# Designing a nanobody against anaerobic ribonucleoside-triphosphate reductase-activating protein

The starting nanobody covers a patch of this bacterial protein made of a strand and loop near the N-terminus, neighbouring aromatic side chains and loops from further along the chain. Every complex here is a computer model, and every binding outcome is a prediction, not a measurement.

Target sequence: MNFHQYYPIDVVNGPGTRCVLFVSGCVHECRGCYNKSTWRLDSGKHFTQEDEDRIIADLQNTVIPRQGLTLSGGDPLHPQNLSAVRQLLLRVQAQCPGKDVWMWTGYTLGELSAEQQEVTALINVLVDGKFVQELKDPSLIWRGSGNQVIHYLR

Starting nanobody: DVQLVESGGGLVQPGGSLRLSCAASGRISSNDIMGWFRQAPGKEREFVVAIVRGRSQYDAVSLEGRFTISRDNAKNTVYLQINSLRPEDTAVYYCASGVPGPPFAPFDEERYDYWGQGTLVTVSS

This is the structural model for those sequences.
Amino acid sequence: MNFHQYYPIDVVNGPGTRCVLFVSGCVHECRGCYNKSTWRLDSGKHFTQEDEDRIIADLQNTVIPRQGLTLSGGDPLHPQNLSAVRQLLLRVQAQCPGKDVWMWTGYTLGELSAEQQEVTALINVLVDGKFVQELKDPSLIWRGSGNQVIHYLR
Amino acid sequence: DVQLVESGGGLVQPGGSLRLSCAASGRISSNDIMGWFRQAPGKEREFVVAIVRGRSQYDAVSLEGRFTISRDNAKNTVYLQINSLRPEDTAVYYCASGVPGPPFAPFDEERYDYWGQGTLVTVSS
């Protein structure tokens, strides 16, 4: 799995203070997406064990406590990302008790494969659906367009 | 409507510092994202740094923390402090603003609704 960016402190991609990981790879072509770098599976940097260890350590940090982890970027549920995402989330569940997980995906909840559902079983909140420019609504909480839905899974 | 005007570009020596300004006309909320991008000759425009809510900073990792953004809400102005300047920092620097809608990816140009005309920074070689 590759990622574009990790921010150890984020205040806009979910409630509270969060760690956020922007993974690479997306199958959802967004109309008006001029920079396509975020949707290529080979874009960004390789996600290593050291990167995973950093995320766990940041979530465990008691000096600057985070509420949880956000997964976004390309698509965390892209089939080629699922193994690495599942491994990370299993560690969060085991080593970061009390931390939540929020995820944005371009897939819809009803179209998820069994393998994708194994990943969503490990998260608290899924915001599904691709951004649709014609449905853009700046007043929406946690969403960019009216087709997107917030699913409280746990 | 927002209009953004960058200023403070110019010729600087390697190892020097420069502060760019971005004056906004029109209404910018404290919740808005403000960002800096740059375009070197013959290259694609790239993300430099962004600020959200006047204090949460998001950096491009490749720039090694040499770029700092700050915001003065009273003056409706955003600043870019550039330190330890190198010849490869020669570029047109653009200020941009947008509403942070989740998912918020500060490096994604599509998240920014308004763009300035740019200010040229030249680092002598």
């Amino acid at each position: 799995m590759n990622f574009h960016q990790y921010y150890p402190i984020d205040v806009v991609n979910g409630p509270g203070t969060r760690c956020v990981l922007f993974v690479s790879g997306c199958v959802h072509e967004c109309r008006g997406c001029y920079n396509k770098s975020t949707w290529r599976l080979d874009s960004g940097k390789h996600f290593t064990q050291e990167d995973e260890d950093r995320i766990i350590a940041d979530l465990q940090n008691t000096v600057i406590p985070r509420q949880g982890l956000t997964l976004s970027g390309g698509d965390p549920l892209h089939p080629q990302n699922l193994s690495a995402v599942r491994q990370l989330l299993l560690r969060v569940q085991a080593q970061c008790p009390g931390k939540d997980v929020w995820m944005w995906t371009g897939y819809t909840l009803g179209e998820l494969s069994a393998e994708q559902q194994e990943v969503t079983a490990l998260i608290n909140v899924l915001v599904d659906g691709k951004f649709v420019q014609e449905l853009k609504d700046p007043s929406l909480i946690w969403r960019g367009s009216g087709n997107q839905v917030i699913h409280y899974l746990r | 409507d927002v209009q953004l005007v960058e200023s403070g570009g110019g010729l600087v020596q390697p190892g020097g510092s420069l502060r760019l300004s971005c004056a906004a006309s029109g209404r910018i909320s404290s919740n808005d994202i403000m960002g800096w991008f740059r375009q070197a000759p013959g290259k694609e425009r790239e993300f430099v740094v962004a600020i959200v809510r006047g204090r949460s900073q998001y950096d491009a990792v490749s720039l090694e923390g040499r770029f700092t953004i700050s915001r003065d809400n009273a003056k409706n102005t955003v600043y870019l402090q550039i330190n330890s300047l190198r010849p490869e920092d020669t570029a047109v620097y653009y200020c941009a603003s947008g509403v942070p809608g989740p998912p918020f990816a500060p490096f994604d140009e599509e998240r920014y609704d308004y763009w300035g005309q740019g200010t040229l920074v030249t680092v002598s070689s």

Numbering is sequential along each chain, not by an antibody scheme. Edits are always in the binder, and each mutant is built on and compared with the best design so far.

## 1. R53S + Y58D

In CDR2, R53 hydrogen-bonds to the backbone of target V11. Y58 lies against target Y7 and D10, hydrogen-bonding to the latter. What's the verdict?

Result: Very unfavourable, with much weaker predicted binding. No reliable pose emerges. Both side chains shrink, and the new aspartate may repel target D10.

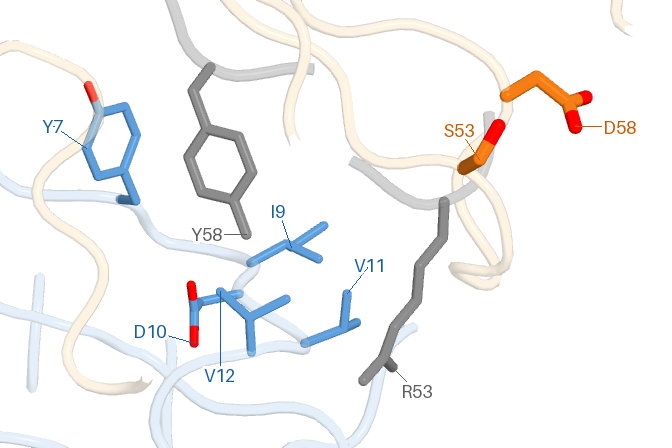
R53S + Y58D overlaid on the earlier pose near target Y7, D10 and V11, with old side chains gray, new ones orange and target residues blue. Only one of the repeated predictions is pictured each time, with dashes for its possible hydrogen bonds; the discussion ignores those that don't recur across predictions.

## 2. F104Q + P106F

In CDR3, F104 touches target V12, and its backbone hydrogen-bonds to target N13. P106 rests on target Y7. Could these edits cost the binder some predicted grip?

Result: Yes, the modelled grip loosens, and the pose is uncertain. Polar glutamine may suit the valine poorly, or losing proline may relax the loop.

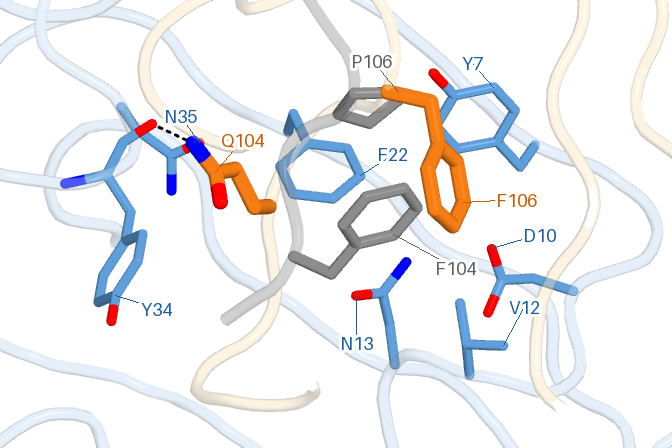
F104Q + P106F near target Y7, V12 and N13.

## 3. V52Y + F104L

V52 in CDR2 and F104 both contact target V12. Does predicted binding go down?

Result: Yes, it goes down, with no dependable pose. Tyrosine may crowd the valine, or leucine may fill the phenylalanine's space poorly.

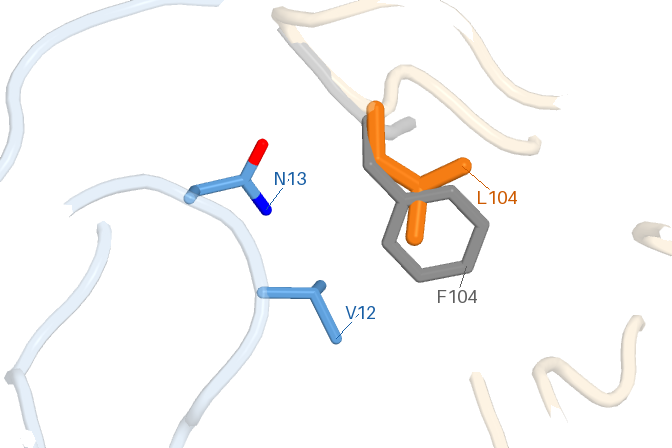
F104L beside target V12 and N13.

## 4. Y58W + P102F + P106Y

Y58 contacts target Y7 and D10, P102 sits against target W104 and W142, and P106 touches target Y7. What's the verdict?

Result: Favourable: predicted binding improves, and all three edits are carried forward. F102 meets target I141, W142 and R143. Y106 spans target Y7, D10 and V12 and hydrogen-bonds to D10, while W58 only grazes target Q5 and Y7. Binder R53, R55 and Q57 also gain packing. The new CDR3 rings plausibly bury more surface, though no edit can be credited alone.

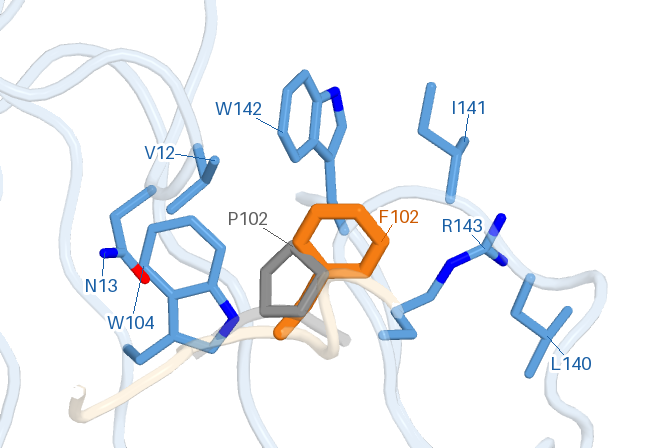
P102F with target W104, I141, W142 and R143.

## 5. Q57L

Q57 in CDR2 lies against target Y7 and hydrogen-bonds to target D10 and the I9 backbone. Could leucine cost some predicted grip?

Result: Yes, the modelled grip loosens sharply, and no trustworthy pose remains. Leucine may be the wrong shape to make up for the lost hydrogen bonds.

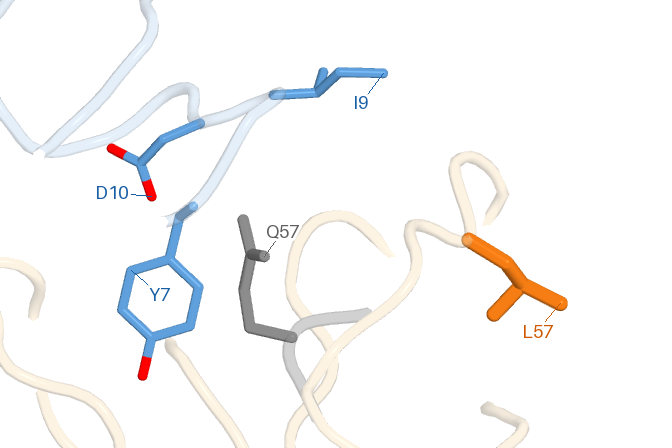
Q57L overlaid on the earlier pose near target Y7, I9 and D10.

## 6. P100M

P100 in CDR3 just brushes target V12. Does predicted binding go down?

Result: Yes, steeply. M100 packs against V12, but the binder shifts. Despite new contacts with target F22 and F131, R53 loses hold of target V11 and Q57 loses its bond to the target I9 backbone. Proline probably matters here for loop shape.

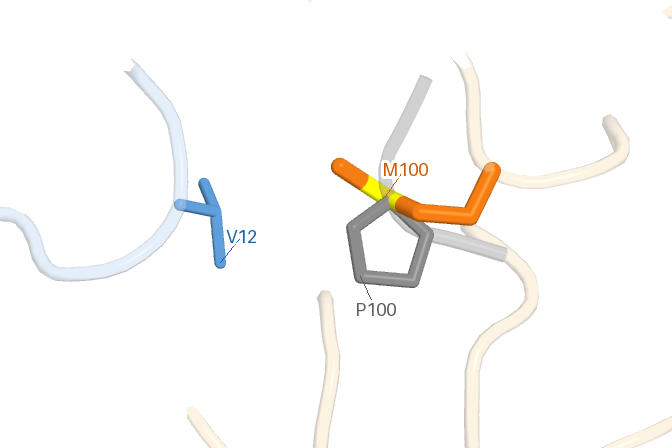
P100M beside target V12.

## 7. D108S + R111W

In CDR3, D108 hydrogen-bonds to the backbone of target N35. R111 lies along target Y34 and N35, hydrogen-bonding to both. What's the verdict?

Result: Very unfavourable, with far weaker predicted binding and no settled pose. Short serine and bulky tryptophan may be unable to reproduce these polar contacts.

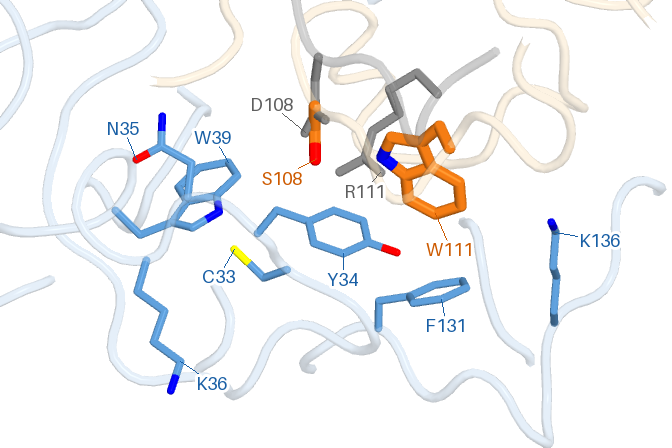
D108S + R111W near target Y34, N35 and K36.

## 8. D59L + P100F + D108R

D59 in CDR2 grazes target Q5, P100 grazes target V12, and D108 bonds to the target N35 backbone. Could these edits cost some predicted grip?

Result: Yes, the modelled grip loosens greatly, leaving the pose unresolved. Replacing P100 already hurt on its own, so it is a suspect, although the charge reversal at 108 or the loss of D59 could contribute.

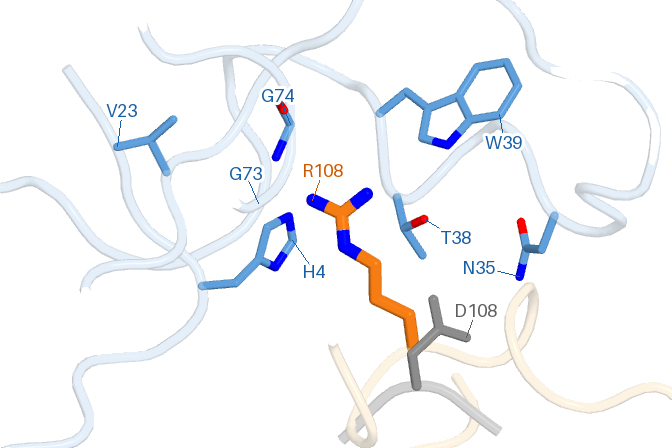
D108R near target H4, N35 and T38.

## 9. R55I + D108N

R55 in CDR2 rests on target I9 and V11, while D108 bonds to the target N35 backbone. Does predicted binding go down?

Result: No, it goes up instead, and both edits are kept. I55 touches the same residues, and N108 now bonds to the backbone of target Y34. Isoleucine may suit that greasy pair better than charged arginine, and asparagine can donate hydrogen bonds as well as accept them. Either edit could be responsible.

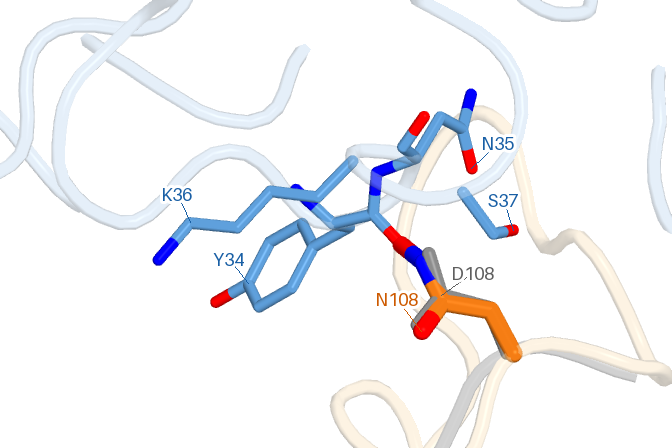
D108N beside target Y34 and N35.

## 10. Y106W + F107L + E110I

Y106 covers target Y7, D10 and V12. Its CDR3 neighbour F107 nestles among target H4, Q5, F22 and T38, and E110 touches target K36. What's the verdict?

Result: Strongly unfavourable: predicted binding is much weaker, without a credible pose. The mutant gives up a hydroxyl that bonds to an aspartate, a well-surrounded ring and an acid beside a lysine, any of which might matter.

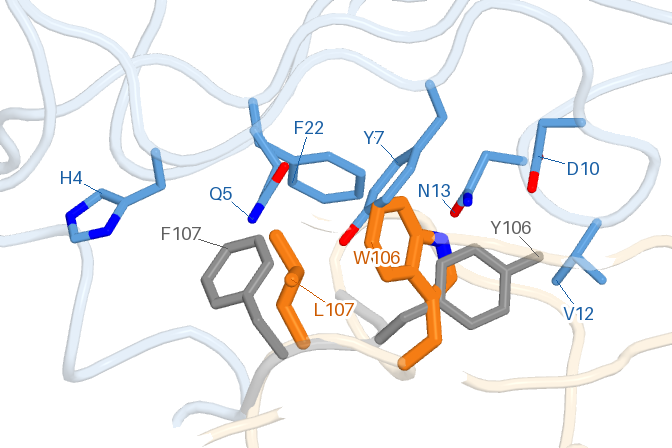
Y106W + F107L overlaid on the earlier pose near target H4, Y7, D10 and F22.

## 11. Y106T

Y106 packs across target Y7, D10 and V12 and hydrogen-bonds to D10. Could threonine cost some predicted grip?

Result: Yes, the modelled grip is far looser, and the pose is unreliable. Threonine retains a hydroxyl but is probably too short to reach D10 or cover the same surface.

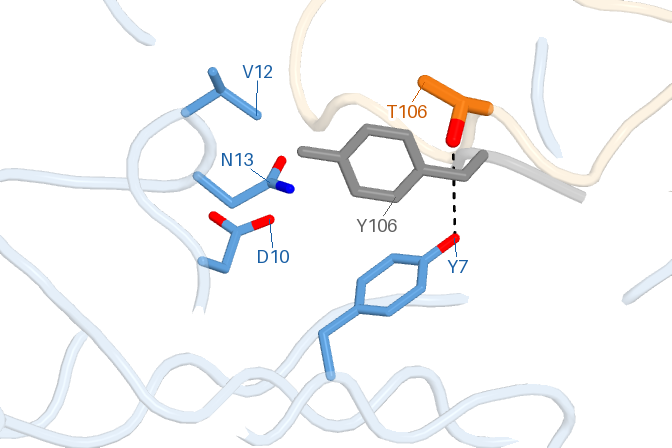
Y106T near target Y7, D10 and V12.

## 12. Q57I

Q57 touches target Y7 and hydrogen-bonds to target D10 and the I9 backbone. Does predicted binding go down?

Result: No, it rises greatly, and the edit is carried forward. I57 packs against target Y7 and D10. Binder W58 gains target P8 and I9, I55 lets go of I9, and D59 trades hydrogen bonds with target Q5 for packing.

Glutamine's hydrogen bonds therefore look dispensable. Isoleucine branches closer to the backbone than leucine and may seat CDR2 better, though Q57L was tested before R55I + D108N was added.

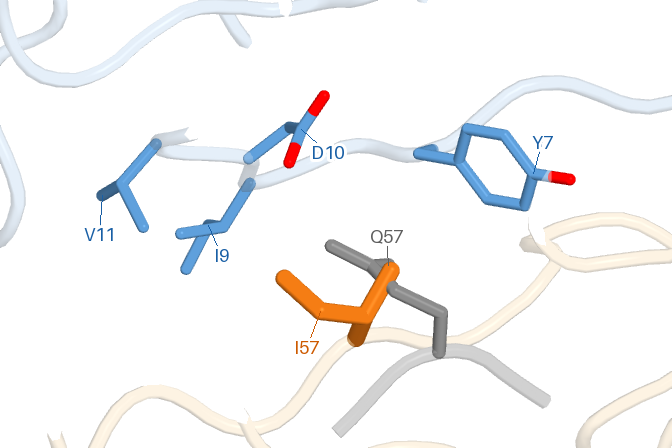
Q57I beside target Y7, I9 and D10.

## 13. I57L + Y106I

I57 and Y106 both lie against target Y7 and D10. Y106 also touches target V12 and hydrogen-bonds to both Y7 and D10. What's the verdict?

Result: Very unfavourable, with much weaker predicted binding and no convincing pose. Leucine at 57 and a smaller residue at 106 each did harm before, so both may contribute.

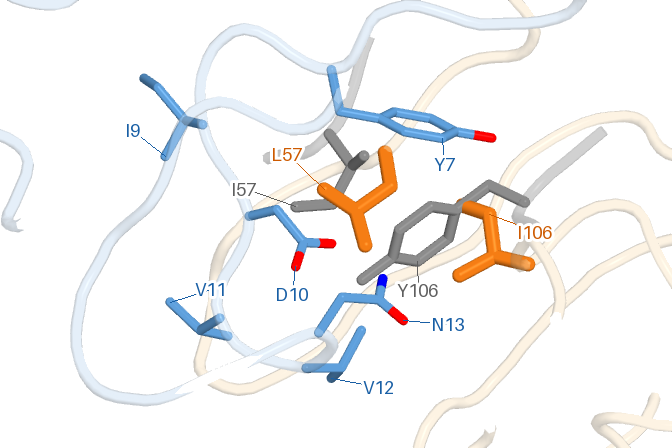
I57L + Y106I near target Y7, D10 and V12.

## 14. R53D + A105G + F107L

R53 packs and hydrogen-bonds at target V11. A105 in CDR3 touches target F22, and F107 contacts target H4, Q5, F22 and T38. Could these edits cost some predicted grip?

Result: Yes, the modelled grip weakens drastically, and the pose is in doubt. The CDR3 edits probably strip packing from F22, while aspartate lacks arginine's reach.

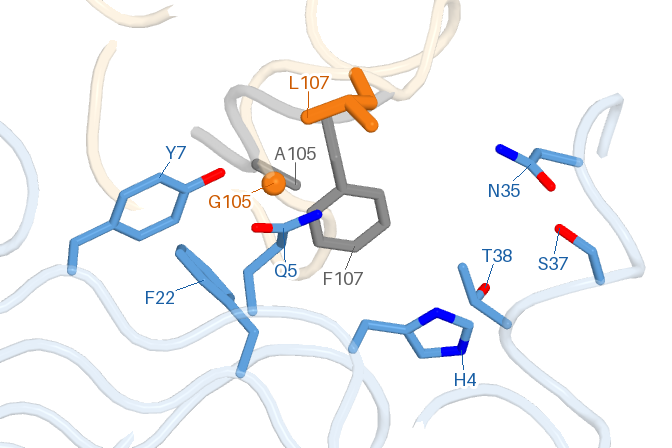
A105G + F107L near target H4, Q5, F22 and T38.

## 15. P103A

P103 in CDR3 sits against target S72 and W104. Does predicted binding go down?

Result: No, it stays about level, and the edit is not kept. The backbone of A103 hydrogen-bonds to target N35. Binder P100 packs against target V12, and F102 exchanges target I141 for Y34 and F131. These gains may offset the lost proline contacts.

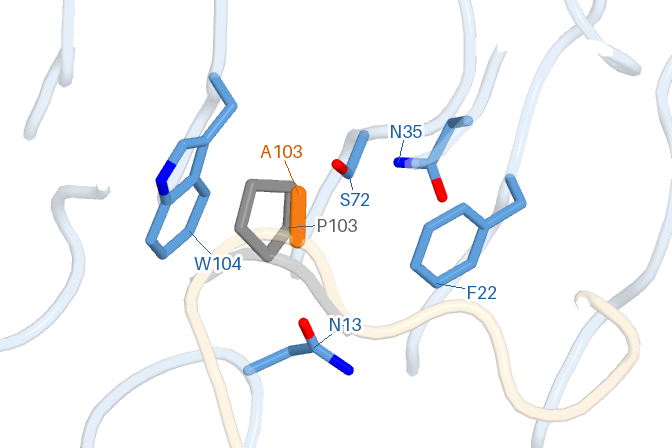
P103A near target N35, S72 and W104.

## 16. V52S + F102Y + Y106V

V52 touches target V12, F102 lies against target I141, W142 and R143, and Y106 covers target Y7, D10 and V12. What's the verdict?

Result: Strongly unfavourable, with far weaker predicted binding and no secure pose. Shrinking Y106 could be enough, as with threonine, so this says little about the other edits.

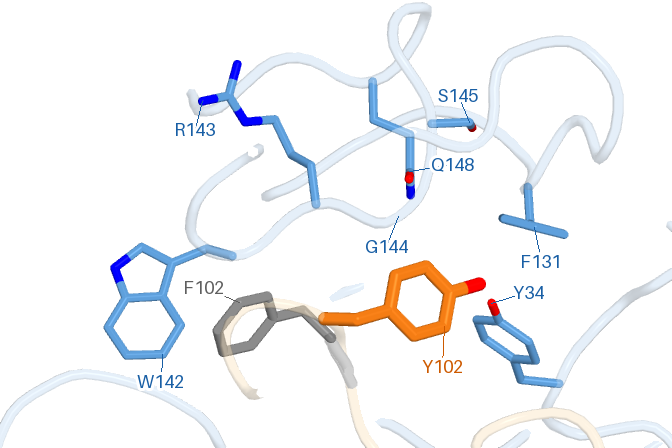
F102Y near target Y34, F131, W142 and R143.

## What this target wants

The best design overall is mutant 12, carrying R55I + Q57I + Y58W + P102F + P106Y + D108N. Its interface is confidently modelled, and it is predicted to bind far better than the start.

Final nanobody: DVQLVESGGGLVQPGGSLRLSCAASGRISSNDIMGWFRQAPGKEREFVVAIVRGISIWDAVSLEGRFTISRDNAKNTVYLQINSLRPEDTAVYYCASGVPGFPFAYFNEERYDYWGQGTLVTVSS

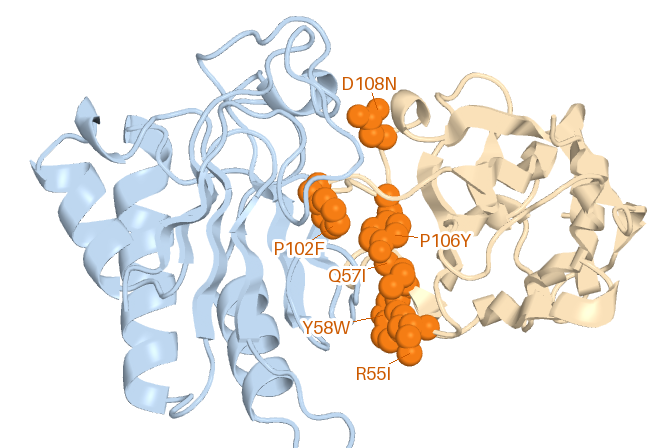
The final complex, with the target pale blue, the binder pale orange and side chains that differ from the start as orange spheres.

The predictions favor close, mostly nonpolar coverage of the target stretch from Y7 to V12. In the binder, the clearest preferences are isoleucine at 57 and tyrosine at 106, whose ring and hydroxyl allow both packing and bonding to target D10. V52, R53, I55 and W58 complete this cover. Nearby, binder D59 forms a salt bridge with target K45, and framework A60 pairs backbones with target Y6.

Elsewhere the models favor binder rings at 102, against target W142, and at 107, against target H4 and F22, along with polar N108 and R111 beside target Y34. These preferences rest on combined edits and are less certain. Position 103 accepts proline or alanine.

The predictions argue against leucine at 57, small side chains at 106 and replacing P100, where added contact came with a displaced binder. Every mutant that altered V52, R53, F104 or F107 also fared worse, though none of those edits was tested alone.